# A helical minibinder on an Acinetobacter NlpC/P60 domain

The surface covered by this binder belongs to an NlpC/P60 domain-containing protein from Acinetobacter. Its loops carry aromatic and charged side chains, and beside them lie helices and strands with exposed hydrophobic residues.

Target sequence: MSIDNLLDRTWSKGYTCNEFACEAWKQITGKDLSKRIYKVLNGKGRFKRLEEPISPCLVLFKNDDRSPTHVGLFYCDKLLHLTPRGVQFIPLEVVAMHFKEVRYYT

Starting binder, 78 residues: GLSEYTKKLIKELIGNPSDDFGEKMEEIEKEIDEIVKNSKPEELFDKFSKLVEKYGKDDPALYDFTMSKIMEKLMENN

Folding the sequences together gives this model.
């Protein structure tokens, strides 16, 4: 439930939006996303795409090919994510406006 | 080259780009596609880990880019 201990994470090499999303996911759901990633890489599972966000779910922000993507966690009607400026817990649409597409996964 | 919009997005959301970031983005996407096409499932984790290390060891923006593109492939792979 509480995410207060996550708010001081800092962006660096080896710890960016992807690692933060995994840590937040584990804290909120109790599930280890690293193990799930390993299974999917071995053809033994997949992420389920959602038509609408649920709390919690993963959020993938996309643009065209050859453009950066970004990942965060939808939680309590906001986006929890890590940027070079630090952790933000803000309305999803504030981030989504910078991308062509937003996809939700569980 | 990268568009001005893409450069702004990189600075805001994934870090300051190196001078050759655009060229590296293209290389990384090609290598990811080749790894997905040519590798057995049990080889993917090791190959992706080496790719992240190759481009992201000394460049946090390239680290973030590479990891996020791999995650995109994983999440959208049915």
């Amino acid at each position: 439930m509480s995410i207060d201990n996550l708010l001081d994470r800092t962006w660096s090499k080896g710890y960016t939006c992807n690692e933060f999303a995994c840590e937040a996911w584990k804290q909120i759901t109790g599930k280890d996303l690293s193990k799930r990633i390993y299974k999917v890489l071995n053809g033994k599972g997949r992420f389920k795409r959602l038509e609408e966000p649920i709390s919690p779910c993963l959020v993938l922000f996309k643009n065209d090919d050859r453009s950066p993507t970004h990942v965060g966690l939808f939680y309590c009607d906001k986006l929890l994510h890590l940027t070079p400026r630090g952790v933000q817990f803000i309305p999803l649409e504030v981030v989504a406006m910078h991308f062509k597409e937003v996809r939700y996964y569980t | 080259g990268l568009s001005e919009y893409t450069k702004k997005l990189i600075k805001e959301l994934i870090g300051n780009p190196s001078d050759d970031f655009g060229e590296k983005m293209e290389e990384i996407e090609k290598e990811i596609d080749e790894i997905v096409k040519n590798s057995k499932p049990e080889e993917l984790f090791d190959k992706f880990s080496k790719l992240v290390e190759k481009y992201g060891k000394d460049d946090p923006a390239l680290y973030d880019f590479t990891m996020s593109k791999i995650m995109e492939k994983l999440m959208e792979n049915n």

All structures and outcomes here come from computation, with nothing measured at the bench. Each design mutates the current lead, initially the starting binder, and is compared with it. Mutations always refer to the binder.

## Helix 4 and the target's loop arginines

Problem 1. Does M75V improve the binder's predicted affinity?

Solution. No, predicted affinity drops, and the starting binder remains the current lead. M75, on binder helix 4, rests against target F47, L58 and Y105. Valine cannot be placed reliably in the model, so its contacts are uncertain. It may reach too little of this patch, and its beta-branching is less suited to a helix.

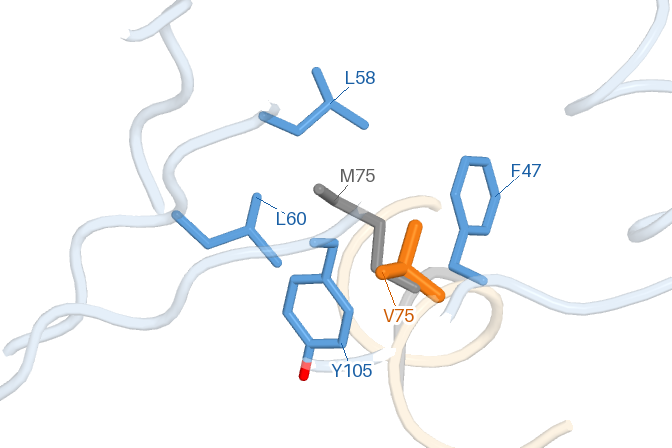
M75V beside target F47, L58, L60 and Y105, with the old side chain gray, the new one orange and target residues blue. These views use one predicted model apiece and draw its polar contacts as dashes; the description keeps to bonds found in a majority of the models.

Problem 2. What does M75L do to the modelled strength of the complex?

Solution. It strengthens the modelled complex, and this design becomes the current lead. Leucine keeps target F47 and Y105 but gives up L58. Nearby, binder M71 gains target V71 and binder L74 gains target I37 and F47, although binder E76 loses its hydrogen bond to target Y105. Leucine, longer than valine, may let this part of the helix settle more snugly.

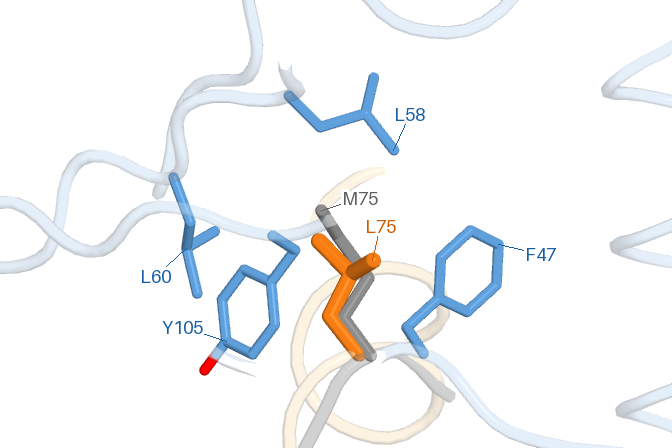
M75L with target F47, L58, L60 and Y105.

Problem 3. Could E26Y/D64H boost binding?

Solution. No, it is predicted to reduce binding and is set aside. Binder Y26 still lies against target R66 but lacks glutamate's salt bridge. Binder H64 still touches target W11 and T16 but lacks aspartate's hydrogen bond to W11. Either polar loss could matter, and the pair cannot tell us which.

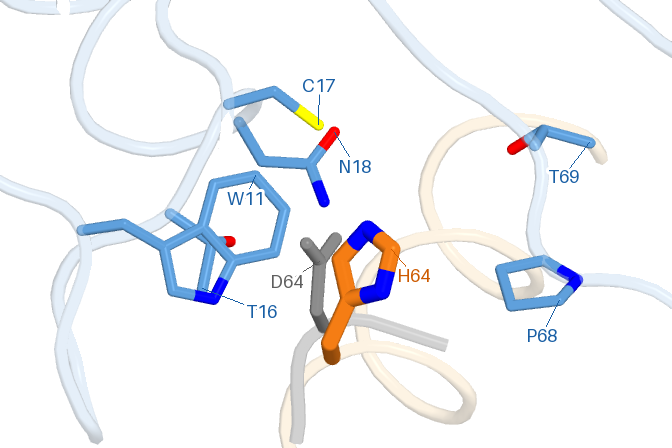
D64H among target W11, T16, N18, P68 and T69.

Problem 4. Would you expect E12V to loosen the binder's hold?

Solution. No, the predicted hold is about the same, and the current lead stands. E12, on binder helix 1, forms a salt bridge with target R85, whereas valine only grazes target T83 and P84. The bridge seems to contribute little, as is common when water competes for the charges.

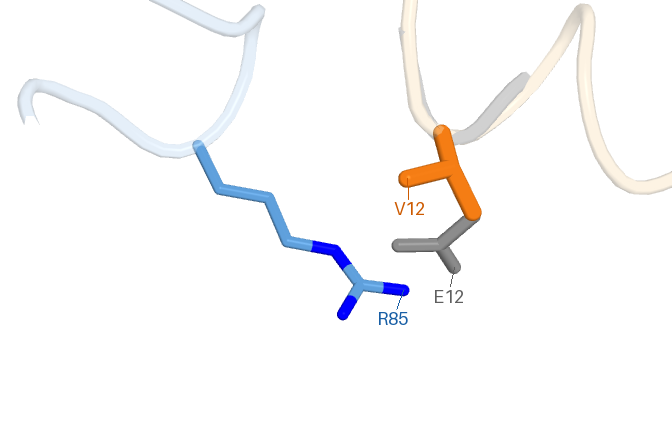
E12V next to target R85.

## Target W11 and the loop carrying R66 and P68

Problem 5. Classify the effect of I14Y on predicted affinity: enhancing, neutral or detrimental?

Solution. It is strongly enhancing in the prediction, and I14Y joins the current lead. Isoleucine on binder helix 1 touches target P68, while tyrosine reaches both P68 and W11. Binder L9 and L13 also meet target P68, and binder E12 adds a backbone hydrogen bond to target R85. Aromatic rings pack well against proline and tryptophan, which plausibly helps seat the whole helix.

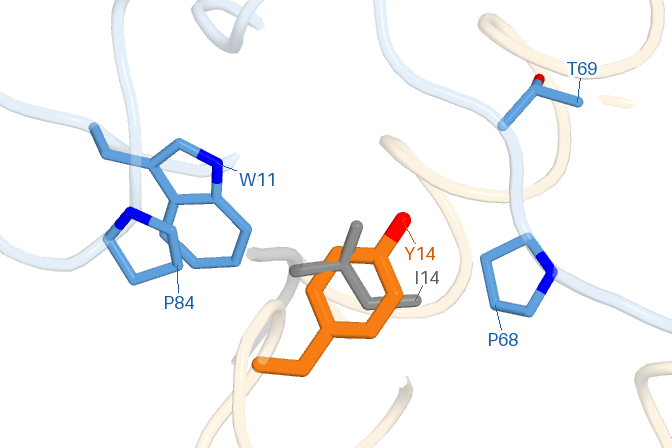
I14Y with target W11, P68, T69 and P84.

Problem 6. If we make E29L, do we lose affinity?

Solution. No, we gain predicted affinity, and E29L is carried forward. Glutamate at this site on binder helix 2 has no lasting partner, but leucine lies against target R66, probably using the arginine's hydrocarbon stem. Binder D33 gains a salt bridge to that arginine, while binder I10 and L13 slip away from target P68. Nonpolar cover with an acid nearby appears to suit target R66.

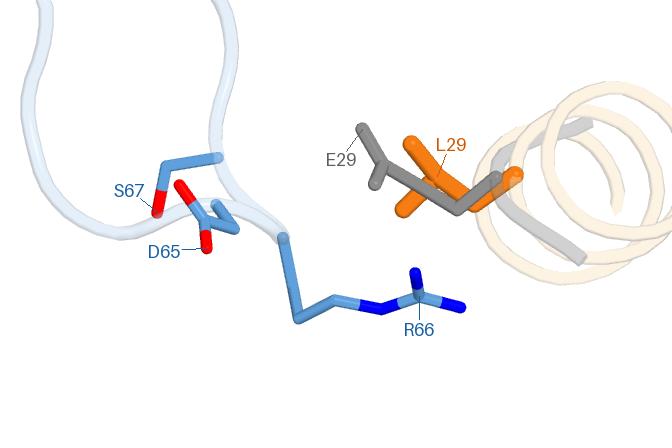
E29L beside target D65, R66 and S67.

Problem 7. Can you tell whether Y14M/D33Q improves affinity?

Solution. Predicted affinity drops sharply, so neither mutation is kept. Binder M14 holds target P68 but loses W11, and binder Q33 gives up the salt bridge to target R66. The hydrogen bond from binder D64 to target W11 also disappears. Losing the ring fits the lesson of I14Y, though D33Q may share the blame.

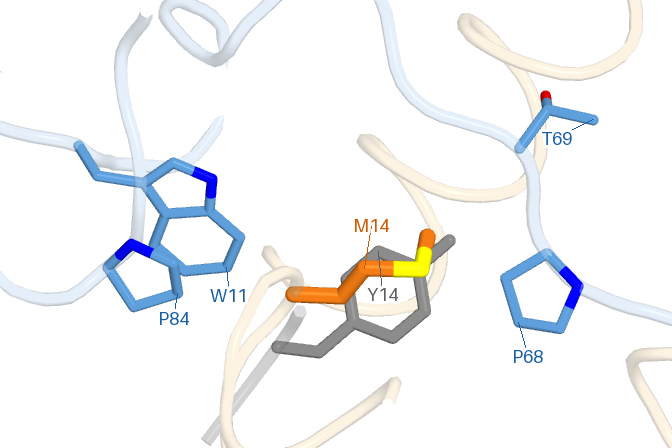
Y14M with target W11, P68, T69 and P84.

Problem 8. What does D64I do to the strength of the complex?

Solution. It greatly weakens the modelled complex, and the current lead keeps D64. This helix 4 aspartate hydrogen-bonds to target W11 and touches target T16. Isoleucine merely leans on the tryptophan, and binder Y5 and L9 lose contacts too. Since histidine also lost this hydrogen bond in a poorer design, the site appears to favor a small, well-placed acceptor.

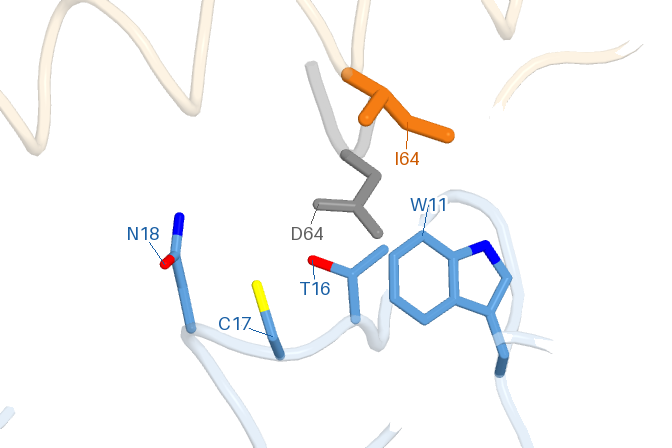
D64I among target W11, T16, C17 and N18.

Problem 9. Could L29Y/P60Q boost binding to the target?

Solution. No, predicted binding stays level, and the current lead is unchanged. Binder Y29 keeps target R66 and adds D65. Binder Q60 gives up proline's contact with target K13 but hydrogen-bonds to the backbone of target S12, G14 and Y15. Meanwhile, binder D33 loses its salt bridge. Gains and losses may cancel, and new hydrogen bonds must also pay for displacing water.

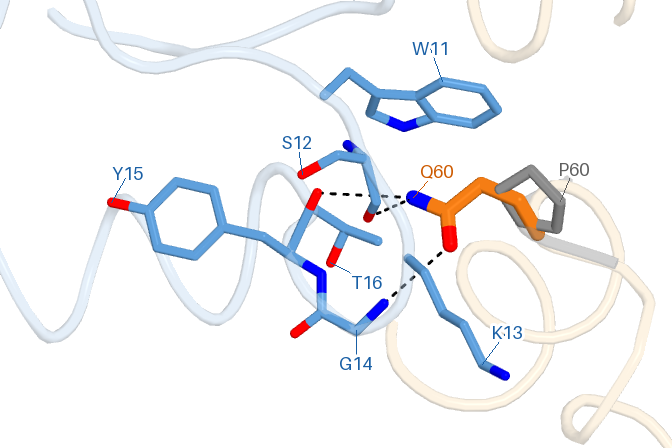
P60Q along the target loop from W11 to T16.

Problem 10. Would you expect I10L/E42Q to loosen the binder's hold?

Solution. Yes, the predicted hold loosens, and the pair is dropped. Binder L10 sits against target P68, which isoleucine only brushes, and binder position 42 stays marginal to target N42 with either side chain. Binder E26 even gains a salt bridge to target R66. These contacts do not explain the decline.

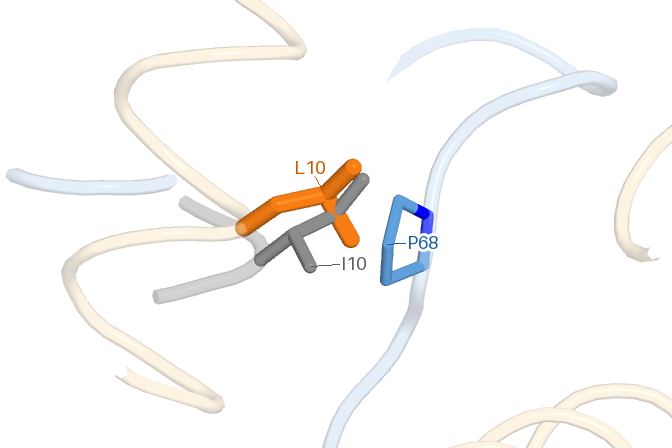
I10L next to target P68.

## Around the target helix carrying V40 and L41

Problem 11. Is N77E enhancing, neutral or detrimental for affinity?

Solution. It is predicted to be neutral and is not adopted. Position 77 lies in the binder's terminal loop, where asparagine and glutamate alike only skim target R46 and F47. The added charge forms no salt bridge with the arginine, perhaps because the chain end is mobile.

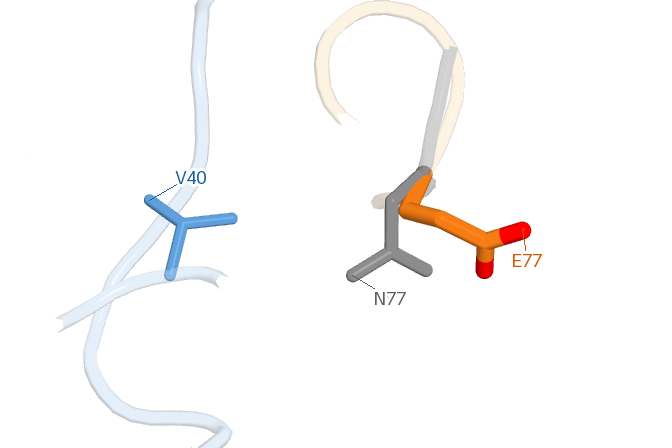
N77E near target V40.

Problem 12. If we make K57N/L74D, do we lose affinity?

Solution. No, predicted affinity is kept, though the current lead is not replaced. Binder D74 retains leucine's contacts with target I37, V40 and L41, loses F47, and hydrogen-bonds to the L41 backbone. Binder N57 makes a backbone hydrogen bond to target K13, which lysine scarcely reaches. These bonds may offset the cost of putting a charge beside hydrophobic residues.

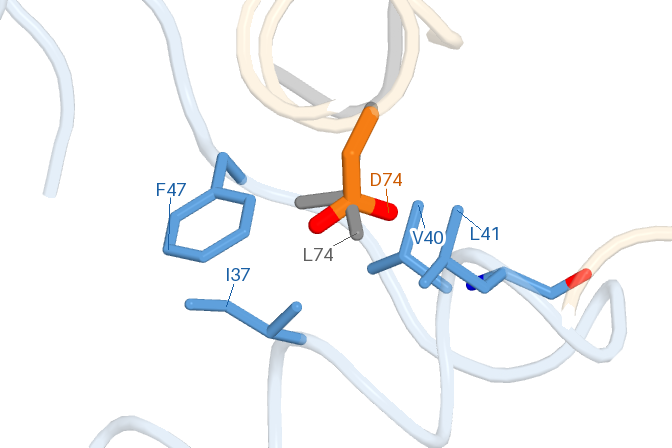
L74D against target I37, V40, L41 and F47.

Problem 13. Does E42Y improve the binder's affinity for the target?

Solution. No, predicted affinity is steady, and E42 stays. On binder helix 3, glutamate makes only glancing contact with target N42, and tyrosine does little more with target L41 and N42. A large ring presumably offers little when it has no surface to settle on.

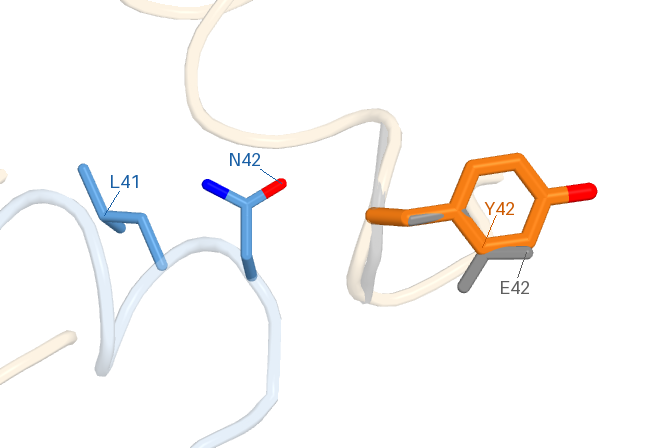
E42Y near target L41 and N42.

Problem 14. What does E12Y/L74V do to the strength of the complex?

Solution. It strengthens the modelled complex, and both mutations enter the current lead. Binder Y12 keeps the backbone hydrogen bond to target R85 and trades the salt bridge for packing against target R85 and H98. Binder V74 touches target I37, V40, L41 and F47 just as leucine does, while binder N77 gains target V40. The aromatic packing is an attractive explanation, but neither mutation is tested alone.

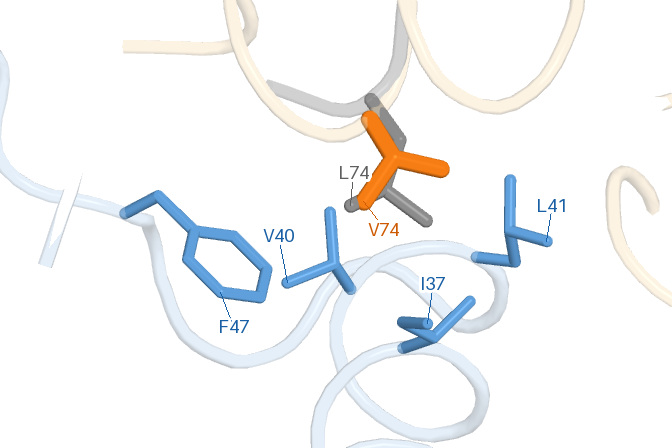
L74V against target I37, V40, L41 and F47.

## Polar contacts and the start of helix 1

Problem 15. Could E26D boost binding?

Solution. No, computed binding stays level, so E26 remains. Both acids form a salt bridge from binder helix 2 to target R66. The long, flexible arginine can probably accommodate a partner that is one carbon shorter.

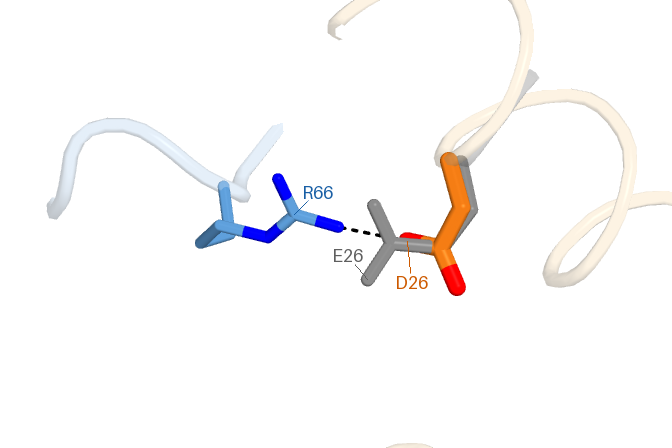
E26D beside target R66.

Problem 16. Would you expect E76S to loosen the binder's hold?

Solution. No, the predicted hold is essentially unchanged, and the current lead stands. Binder E76 touches target L60, forms salt bridges with target K62 and R103, and hydrogen-bonds to target Y105. Serine offers only a hydrogen bond to target R103. Binder E72 gains packing against target K62, which may compensate, but the contacts do not fully explain this tolerance.

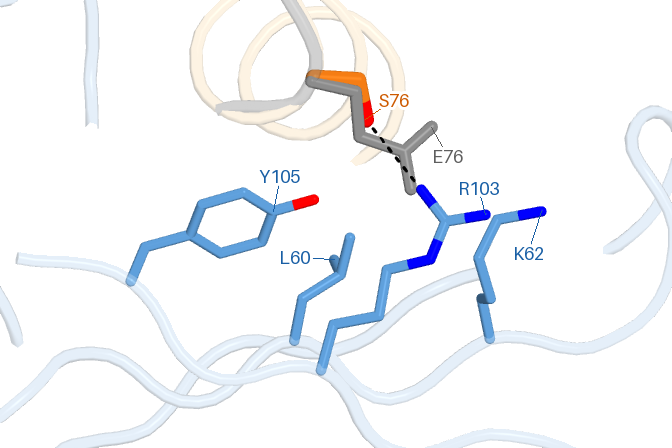
E76S with target L60, K62, R103 and Y105.

Problem 17. Classify the effect of Y5K/M67K on affinity: enhancing, neutral or detrimental?

Solution. The prediction is neutral, and the pair is not carried forward. Binder Y5 hydrogen-bonds to target N63 and the H98 backbone, whereas lysine hardly reaches target N63 and K100. Binder K67 replaces a loosely engaged methionine, resting on target N18 and forming a salt bridge with target E19. A loss at one site may balance a gain at the other, or both effects may be small.

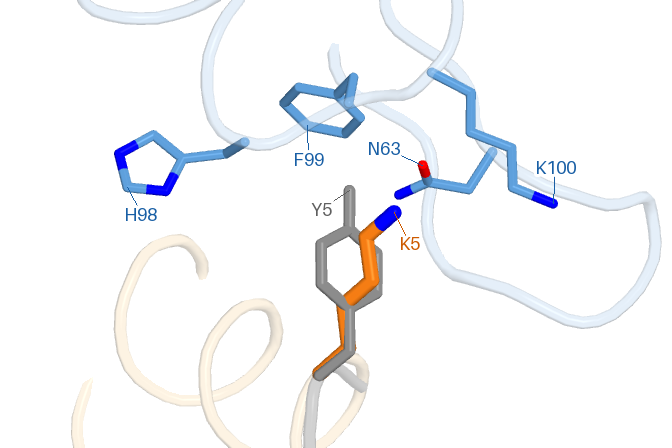
Y5K near target N63, H98, F99 and K100.

Problem 18. If we make T6S, do we lose affinity?

Solution. No, predicted affinity is kept, and the current lead retains T6. Threonine on binder helix 1 only brushes target S67 and P68, and serine has no persistent partner. The missing methyl group seems to matter little at this edge of the interface.

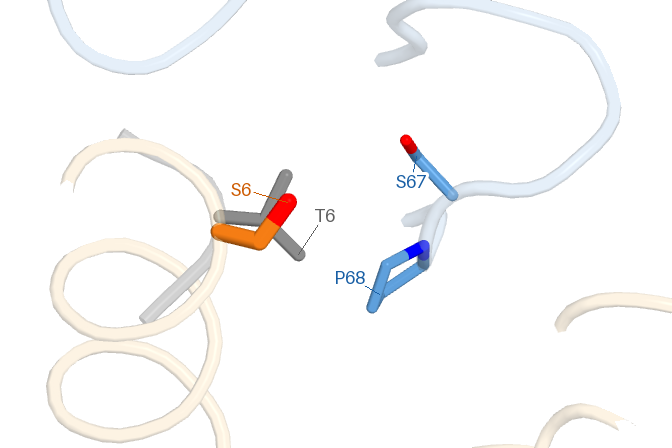
T6S near target S67 and P68.

## The whole interface

The best design overall carries E12Y/I14Y/E29L/L74V/M75L. It ranks far above the starting binder, and its interface is predicted with confidence.

Final sequence: GLSEYTKKLIKYLYGNPSDDFGEKMEEILKEIDEIVKNSKPEELFDKFSKLVEKYGKDDPALYDFTMSKIMEKVLENN

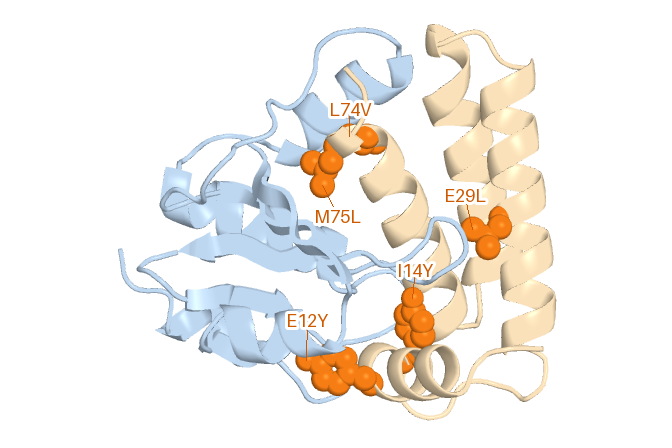
The final complex, with the target pale blue, the binder pale orange and side chains that differ from the start as orange spheres.

The predictions favor a binder that engages target W11 and P68. The clearest preferences are tyrosine at binder position 14, which retains its P68 contact in the final model, and aspartate at 64 to hydrogen-bond with the tryptophan. Leucine at binder position 29 suits target R66, with acids nearby at binder positions 26 and 33, and leucine at 75 suits target F47 and Y105. Binder Y12 and V74 are favored as a pair. Binder F45, Y63, S68, M71 and E72 also line the interface, but their preferences are untested.

The predictions argue against isoleucine at 64, valine at 75 and giving up the ring at 14, as well as the pairs E26Y/D64H and I10L/E42Q. Single mutations at the binder's peripheral positions 6, 42 and 77 change little, and its salt bridges from 12 and 76 appear dispensable. The modelled target rewards well-fitted packing and a specific hydrogen bond more consistently than it rewards extra polar contacts.